# Editing a minibinder against CheW

The target is the chemotaxis protein CheW from Lacrimispora indolis.

Target sequence: MEERMSSTNELQVLVTGVAGNTFGINIAKIQELAWYQDVQRIPHSNPCIEGTVHLRGEAFTVVDLAKYLDLPASKDPEHDLLIIMGFKQMGMAFHVHQADAISRISWETIEKPDSELYGDKDNIVIGIAKADDRVITLIDLEWIMHEIAAVLSAEAQTSETADNYGNSNRESSFIGQVLCCE

Starting binder: LRNAELRSVRRDPNDPNRYIAEYRDLDTGETVDLSISYDQLALIIEKGGRQASVSPEDIKKGRLPNLQIPQ

A model of the two together, with the target as the first chain:
Amino acid sequence: MEERMSSTNELQVLVTGVAGNTFGINIAKIQELAWYQDVQRIPHSNPCIEGTVHLRGEAFTVVDLAKYLDLPASKDPEHDLLIIMGFKQMGMAFHVHQADAISRISWETIEKPDSELYGDKDNIVIGIAKADDRVITLIDLEWIMHEIAAVLSAEAQTSETADNYGNSNRESSFIGQVLCCE
Amino acid sequence: LRNAELRSVRRDPNDPNRYIAEYRDLDTGETVDLSISYDQLALIIEKGGRQASVSPEDIKKGRLPNLQIPQ
Repeated sequence: MEERMSSTNELQVLVTGVAGNTFGINIAKIQELAWYQDVQRIPHSNPCIEGTVHLRGEAFTVVDLAKYLDLPASKDPEHDLLIIMGFKQMGMAFHVHQADAISRISWETIEKPDSELYGDKDNIVIGIAKADDRVITLIDLEWIMHEIAAVLSAEAQTSETADNYGNSNRESSFIGQVLCCE
Repeated sequence: LRNAELRSVRRDPNDPNRYIAEYRDLDTGETVDLSISYDQLALIIEKGGRQASVSPEDIKKGRLPNLQIPQ
């Protein structure tokens, strides 16, 4: 939370939409914005994972933010976007439904989150901002990325023992309940 | 570049205050990377500029691409 505050008194956010809900993402954390195209859909034990996308020779796990937040799927994916979080071996692409603006938000105007909004997912909500008659829920995609990276790391270890197929992945099942079924 | 589609925008690794906009020429399929400012990025997002007429000379001079607003 405090590390998201810059030495300035303003936060620059990408104002993005998911199923009619307005979210704000710290633009300093975003590596790339891309149209939702060429996603290779792959069934996954974690239902929030849509598959992979390749950008300039690198593969990124595609995460359905709507599914993570228990919101409806997009009805017009041809205009959807990917928000790429650009970290080393942990890079991910977050599927969102639109991008509306880039806004400067004063830290002093950010209100404490109402825990009722997303229940068990209060850890991802940084705060609530109001701009131009709109309520913007500020969310921490980096937190989500770390949760999913932990799931993927656990699956890699389970794959090393995958010869015991037919057994549910205990670590993935436990982490998956935390990430998607809250 | 007359008929281009914006494919992505990424941070310029050599300048934290600039971005690289990747356009695809819809007639040839070639990809063209253009350096843009934060203010140009903000305008592209607000106008929904998926297609543009893009001139490298306009970009060098800090002028905004001629955006076509999608429906």

All structures and outcomes described here come from computational prediction, and none has been confirmed by experiment.

## 1. R7->L

The starting binder is the first reference. Its R7, on the first strand, forms a backbone hydrogen bond with target W35, a hydrogen bond with Q37 and a salt bridge with D38. R7->L against the reference is a tie in predicted binding, so the reference stays.

Leucine only brushes target L33, A34 and W35. The arginine's polar contacts appear dispensable, perhaps because water competes well for such interactions at a protein surface.

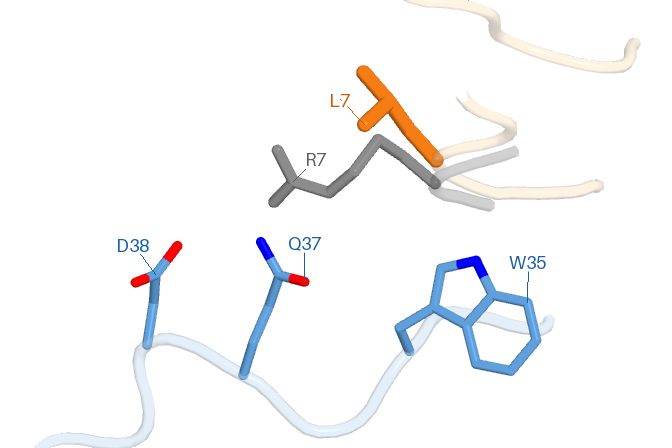
R7->L beside target W35, Q37 and D38, with the old side chain gray, the new one orange and target residues blue. These views use one predicted model apiece and draw its polar contacts as dashes; the description keeps to bonds found in a majority of the models.

## 2. R10->E

Binder R10, on the same strand, lies against target E32 and R56, close to the like charge of R56. With R10->E, the modelled complex is probably looser than the reference, and the edit is dropped.

Glutamate forms a salt bridge with target R56, which also gains contacts from binder S8 and D33. However, it sits near the negative target E32, and binder R11 loses its contacts with target A28 and the I30 backbone. Trading one repulsion for another while loosening a neighbor may outweigh the new bonds.

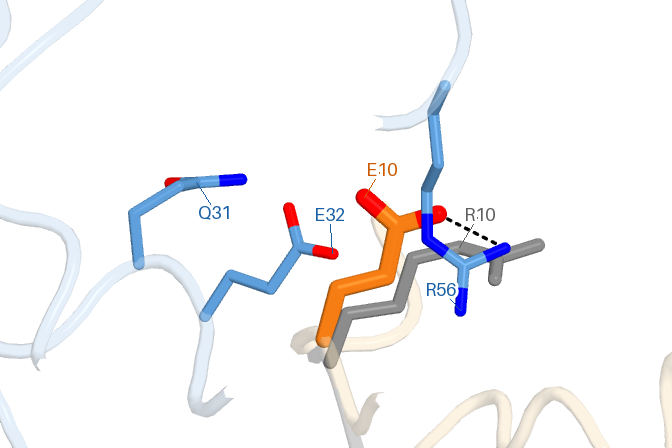
R10->E with target Q31, E32 and R56.

## 3. L41->I

L41, in the binder's first helix, rests against target I102. The predicted consequence of L41->I for complex formation is a large loss, and leucine is retained.

Isoleucine hardly reaches target I102, and binder A42 loses contact with it too. The two side chains have the same atoms, but isoleucine branches nearer the backbone and suits a helix less well. This hydrophobic contact probably depends on shape.

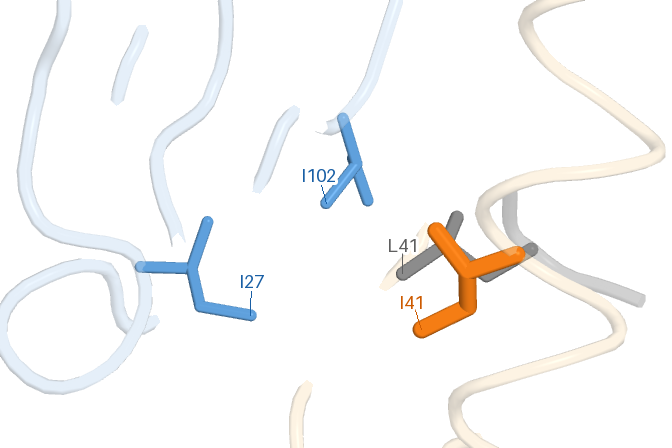
L41->I with target I27 and I102.

## 4. V9->D

Binder V9, on the first strand, makes a backbone hydrogen bond with target L33. V9->D yields a looser binder in the prediction and is not kept.

The backbone bond survives, so the contacts do not explain the loss. Valine favors strands and aspartate does not, and a charge near the nonpolar target L33 may be costly to shield from water.

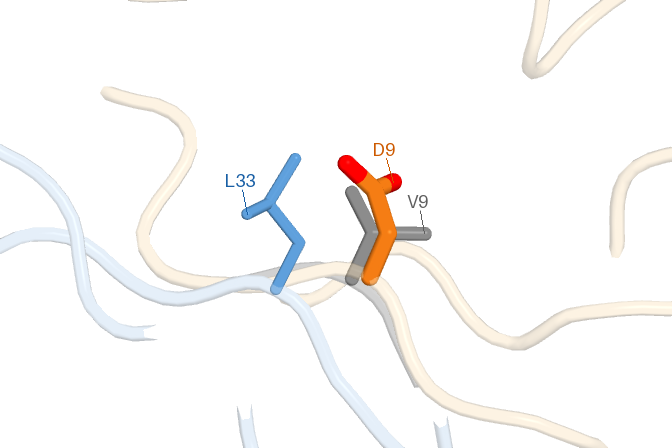
V9->D with target L33.

## 5. E46->H

E46, in the binder's first helix, contacts target A101. When E46->H is modelled, it appears to leave binding unaffected, and the reference stands.

Histidine only grazes target D100, and binder A42 slips away from target I102. Neither the glutamate's charge nor its contact with target A101 seems essential.

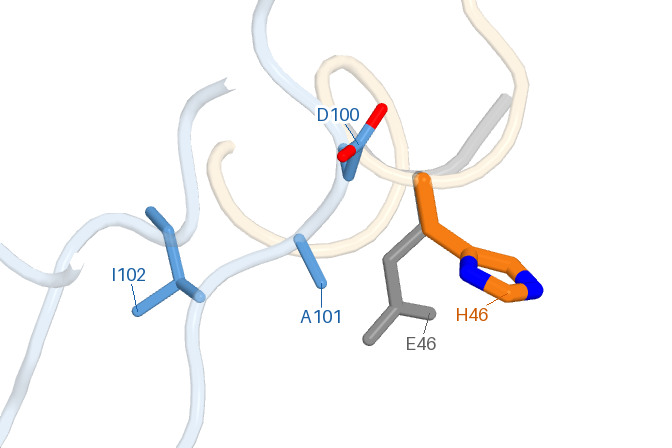
E46->H with target D100, A101 and I102.

## 6. S8->G

Binder S8, on the first strand, hydrogen-bonds to target E32 and lies against both E32 and A34. S8->G and the reference come out level in predicted binding, so serine stays.

Glycine has no side chain and keeps only faint contact with target L33 and A34. The serine's hydrogen bond therefore seems to contribute little.

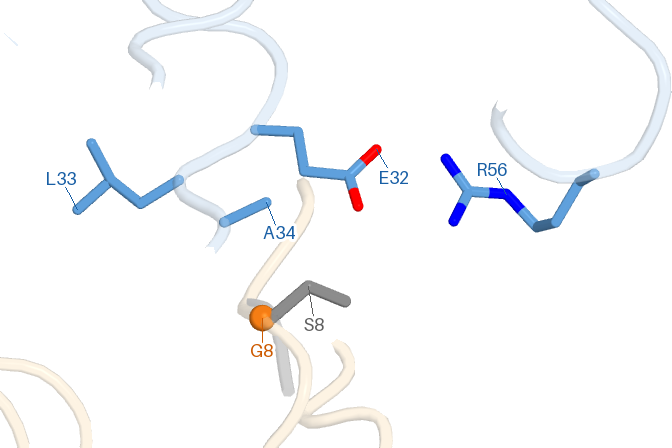
S8->G with target E32, L33, A34 and R56.

## 7. S8->I

The same serine, which faces target E32 and A34, is now replaced by a larger, nonpolar residue. In computed binding, S8->I is probably indistinguishable from the reference, and it is not adopted.

Isoleucine touches both target residues but cannot make the hydrogen bond. Binder R7 loses its salt bridge to target D38, and binder R11 its contact with target A28. Isoleucine's preference for strands may offset these losses.

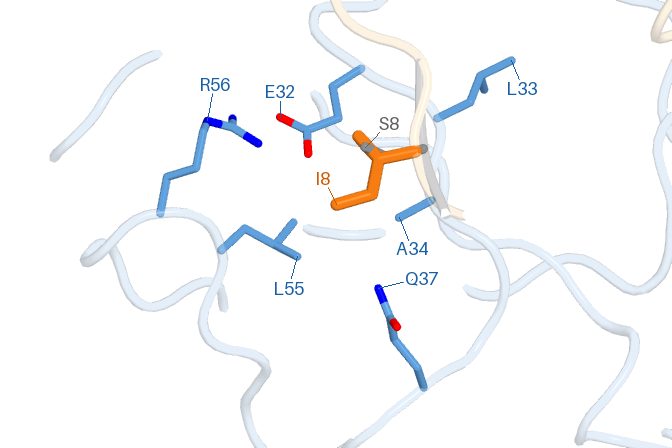
S8->I with nearby target residues, including E32, A34 and R56.

## 8. E46->L

Binder E46, the helix residue against target A101, is changed to leucine. For complex formation, E46->L is predicted to bring a large loss, and it is discarded.

Leucine makes only marginal contact with target D100, and binder R7 loses its hydrogen bond to target Q37. Histidine had the same marginal contact without penalty, so losing A101 cannot be the whole explanation. A nonpolar group may be poorly suited to a site beside the charged target D100.

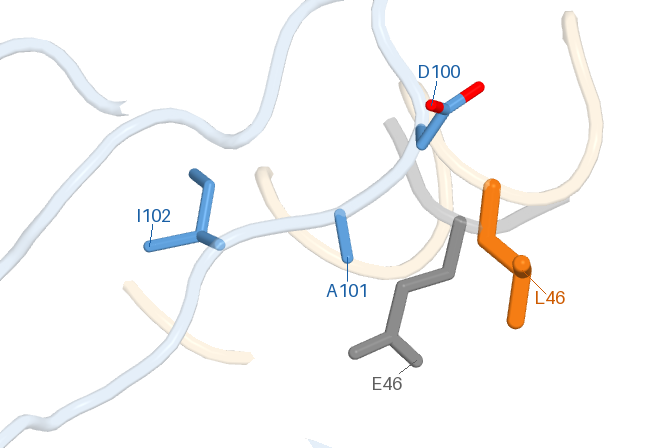
E46->L with target D100, A101 and I102.

## 9. E46->D

This edit shortens binder E46, the neighbor of target A101, by one carbon while preserving its charge. E46->D gives a binder predicted to be equivalent to the reference, which remains in place.

Like histidine, aspartate just skims target D100, and binder A42 again loses target I102. Two polar replacements are tolerated where leucine is not, suggesting that polarity matters more here than a specific contact.

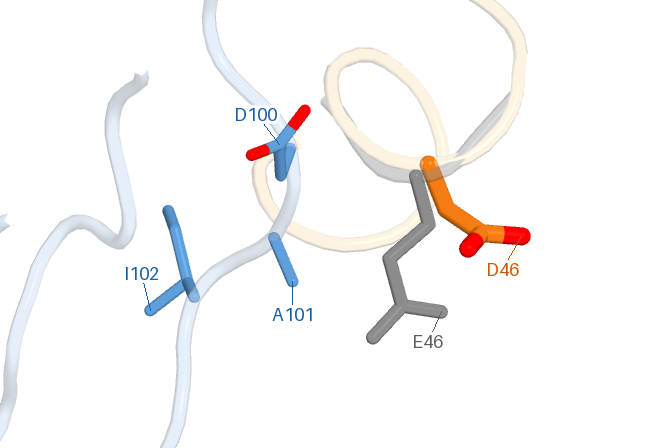
E46->D with target D100, A101 and I102.

## 10. S8->E

Binder S8, hydrogen-bonded to target E32 and adjacent to A34, is replaced by an acidic residue. In the model, S8->E appears to impair binding severely, and it is rejected.

The prediction cannot place this binder reliably on the target, so its contacts are unknown. Since glycine and isoleucine both manage without the hydrogen bond, the likelier cause is repulsion between the new glutamate and target E32.

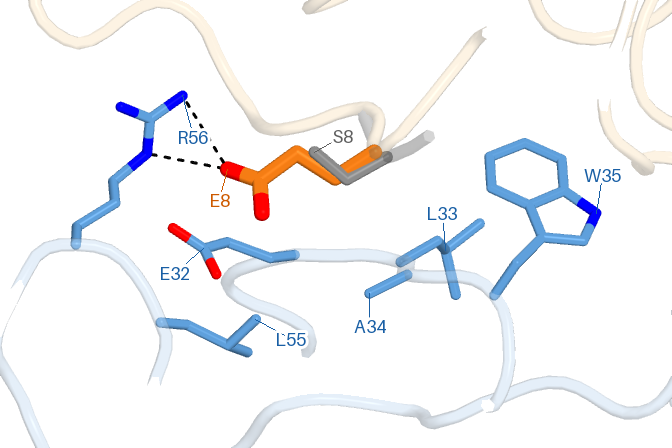
S8->E with nearby target residues, including E32, A34 and R56.

## 11. N3->K

N3 lies near the start of the binder's first strand and has no persistent contact with the target. Comparing N3->K with the reference, the predicted advantage goes to the variant, which becomes the new reference.

Lysine makes no persistent contact either. Binder E22, on the second strand, now approaches the like charge of target E32, while binder R11 loses target A28 and I30, and binder E46 loses target A101. These shifts do not explain the gain. Lysine may act indirectly, through the binder's fold or overall charge.

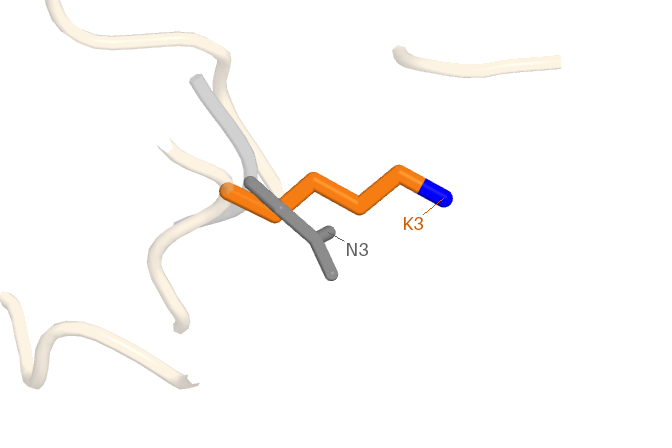
N3->K, with no target residue close enough to be drawn.

## 12. I44->D

I44, in the binder's first helix, lightly touches target W35. The I44->D design is predicted to be looser than the reference, which continues to carry N3->K alone.

Aspartate has no lasting target contact. Binder V9 gains contact with target L33, but binder R50 leaves target W35 and binder R7 loses its salt bridge to target D38. The isoleucine may support the binder's own packing near W35, a role that a short, charged residue would fill poorly.

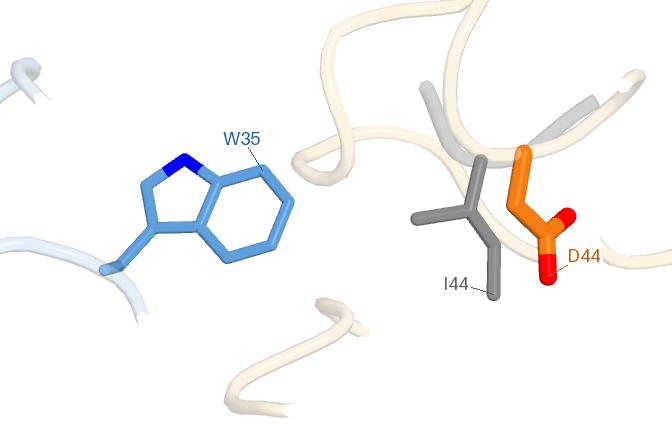
I44->D with target W35.

## 13. S8->L

Binder S8 still contacts target A34 and hydrogen-bonds to E32 in the current reference. The computed effect of S8->L on complex formation is a loss, so serine is kept.

Leucine touches only target A34. Binder R7 loses its bridge to target D38, and binder R10 its contact with target R56. Isoleucine was tolerated, although in the design without N3->K, so nonpolar character alone is unlikely to be the problem. Leucine's more distant branch may fit less well between the neighboring side chains.

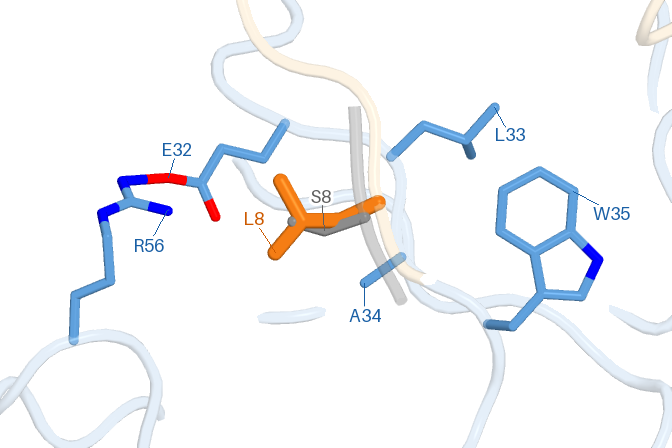
S8->L with nearby target residues, including E32, A34 and R56.

## 14. I45->Y

I45, in the binder's first helix, nestles against target A99, D100, A101 and I102. Applied to this binder, I45->Y yields a much looser predicted complex and is set aside.

Tyrosine retains target A99 and reaches L33 but loses the rest. New bonds appear from binder E22 to target R56, and from binder Y38 and R50 to the target backbone at I102 and E78, respectively. The ring is probably too large for the site, shifting the helix in a way that these polar contacts cannot make up for.

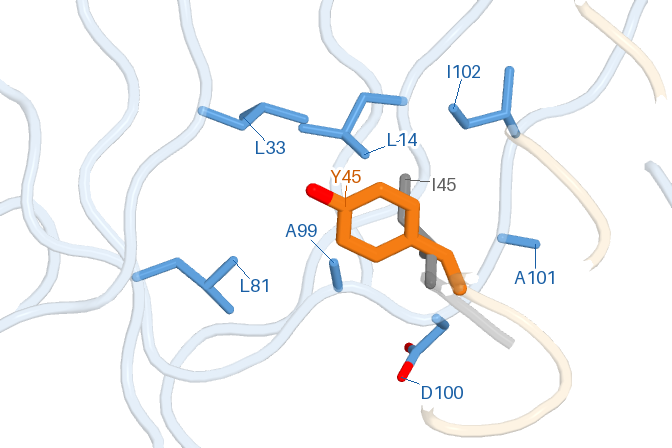
I45->Y with nearby target residues, including L33, A99, D100, A101 and I102.

## 15. R11->Q

In the current reference, R11 on the binder's first strand makes only glancing contact with target I27, A28 and Q31. R11->Q appears to leave modelled binding unchanged, and arginine remains.

Glutamine keeps just a light touch on target Q31. With so little contact to lose, this position seems not to need a positive charge.

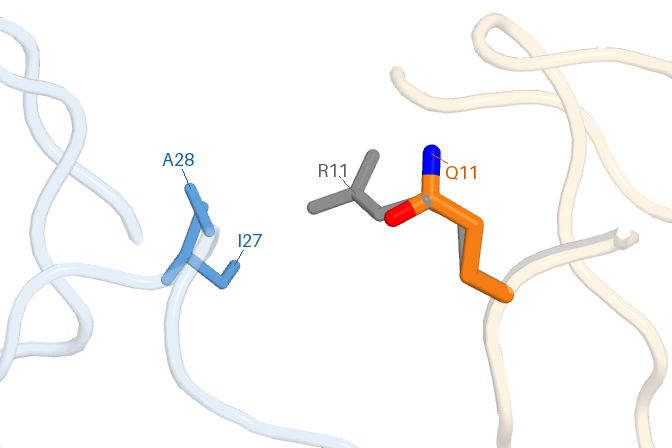
R11->Q with target I27 and A28.

## 16. I44->Y

Binder I44, the helix residue at the edge of target W35, is replaced by an aromatic residue. Between I44->Y and the reference, predicted binding strongly favors the reference, which is retained.

Despite its size, tyrosine finds no stable target contact, and the contacts offer little explanation for so large a loss. Both aspartate and tyrosine fare poorly here, consistent with a compact aliphatic side chain being needed to pack the helix within the binder.

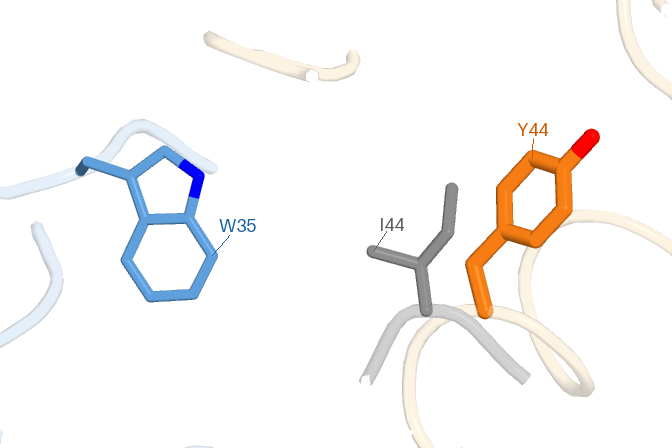
I44->Y with target W35.

## 17. A4->L

A4, next to K3 on the binder's first strand, has no sustained contact with the target. The A4->L design is probably tighter than the reference, according to the prediction, and replaces it.

Leucine also stays clear of the target, but binder E22 regains the salt bridge with target R56 seen in the starting design. That bridge also appeared with I45->Y, so it does not guarantee a gain. Leucine may stabilize the binder's sheet and help to position its interface residues.

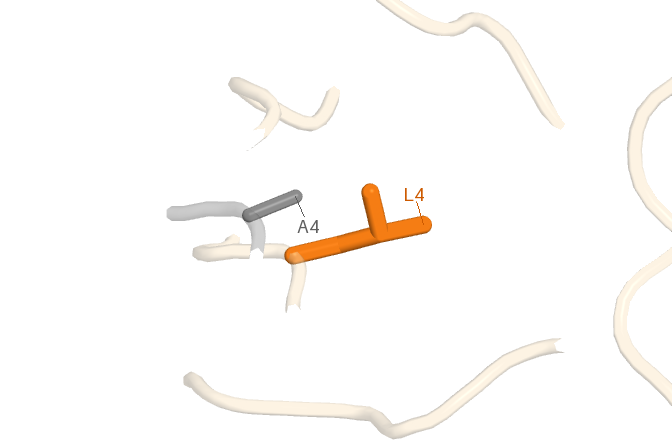
A4->L, with no target residue near enough to be shown.

## What CheW wants from a binder

The best design carries N3->K/A4->L. It is predicted to bind far better than the starting binder, and its interface is modelled with confidence.

Final binder: LRKLELRSVRRDPNDPNRYIAEYRDLDTGETVDLSISYDQLALIIEKGGRQASVSPEDIKKGRLPNLQIPQ

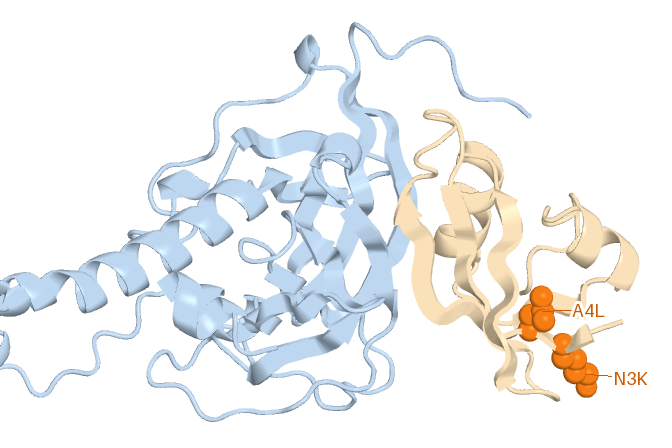
The whole final complex, with the target pale blue, the binder pale orange and the side chains changed by N3->K/A4->L as orange spheres.

The predictions favor a binder that holds the target in two ways. The first is strand pairing, with the backbones of binder R7 and V9 bonded to target W35 and L33. Valine is preferred to aspartate at position 9, whereas positions 7 and 11 tolerate the loss of arginine. Position 8, facing target E32, accepts serine, glycine or isoleucine, but leucine and especially glutamate are best avoided. Arginine is favored over glutamate at position 10, between target E32 and R56, while binder E22 supplies a salt bridge to R56.

The second is a closely fitted hydrophobic contact, in which binder Y38, L41 and I45 gather around target I102, with I45 also covering A99 and A101. The predictions favor leucine over isoleucine at 41, isoleucine over tyrosine at 45, and a polar residue at 46. They also favor keeping binder I44, close to where binder L6 and R50 meet target W35, rather than introducing a charge or an aromatic ring.

Both predicted gains come from outside these contacts, with lysine at binder position 3 and leucine at 4. The predictions thus favor preserving the paired strand and the fit of the helix while refining the residues that may support them indirectly.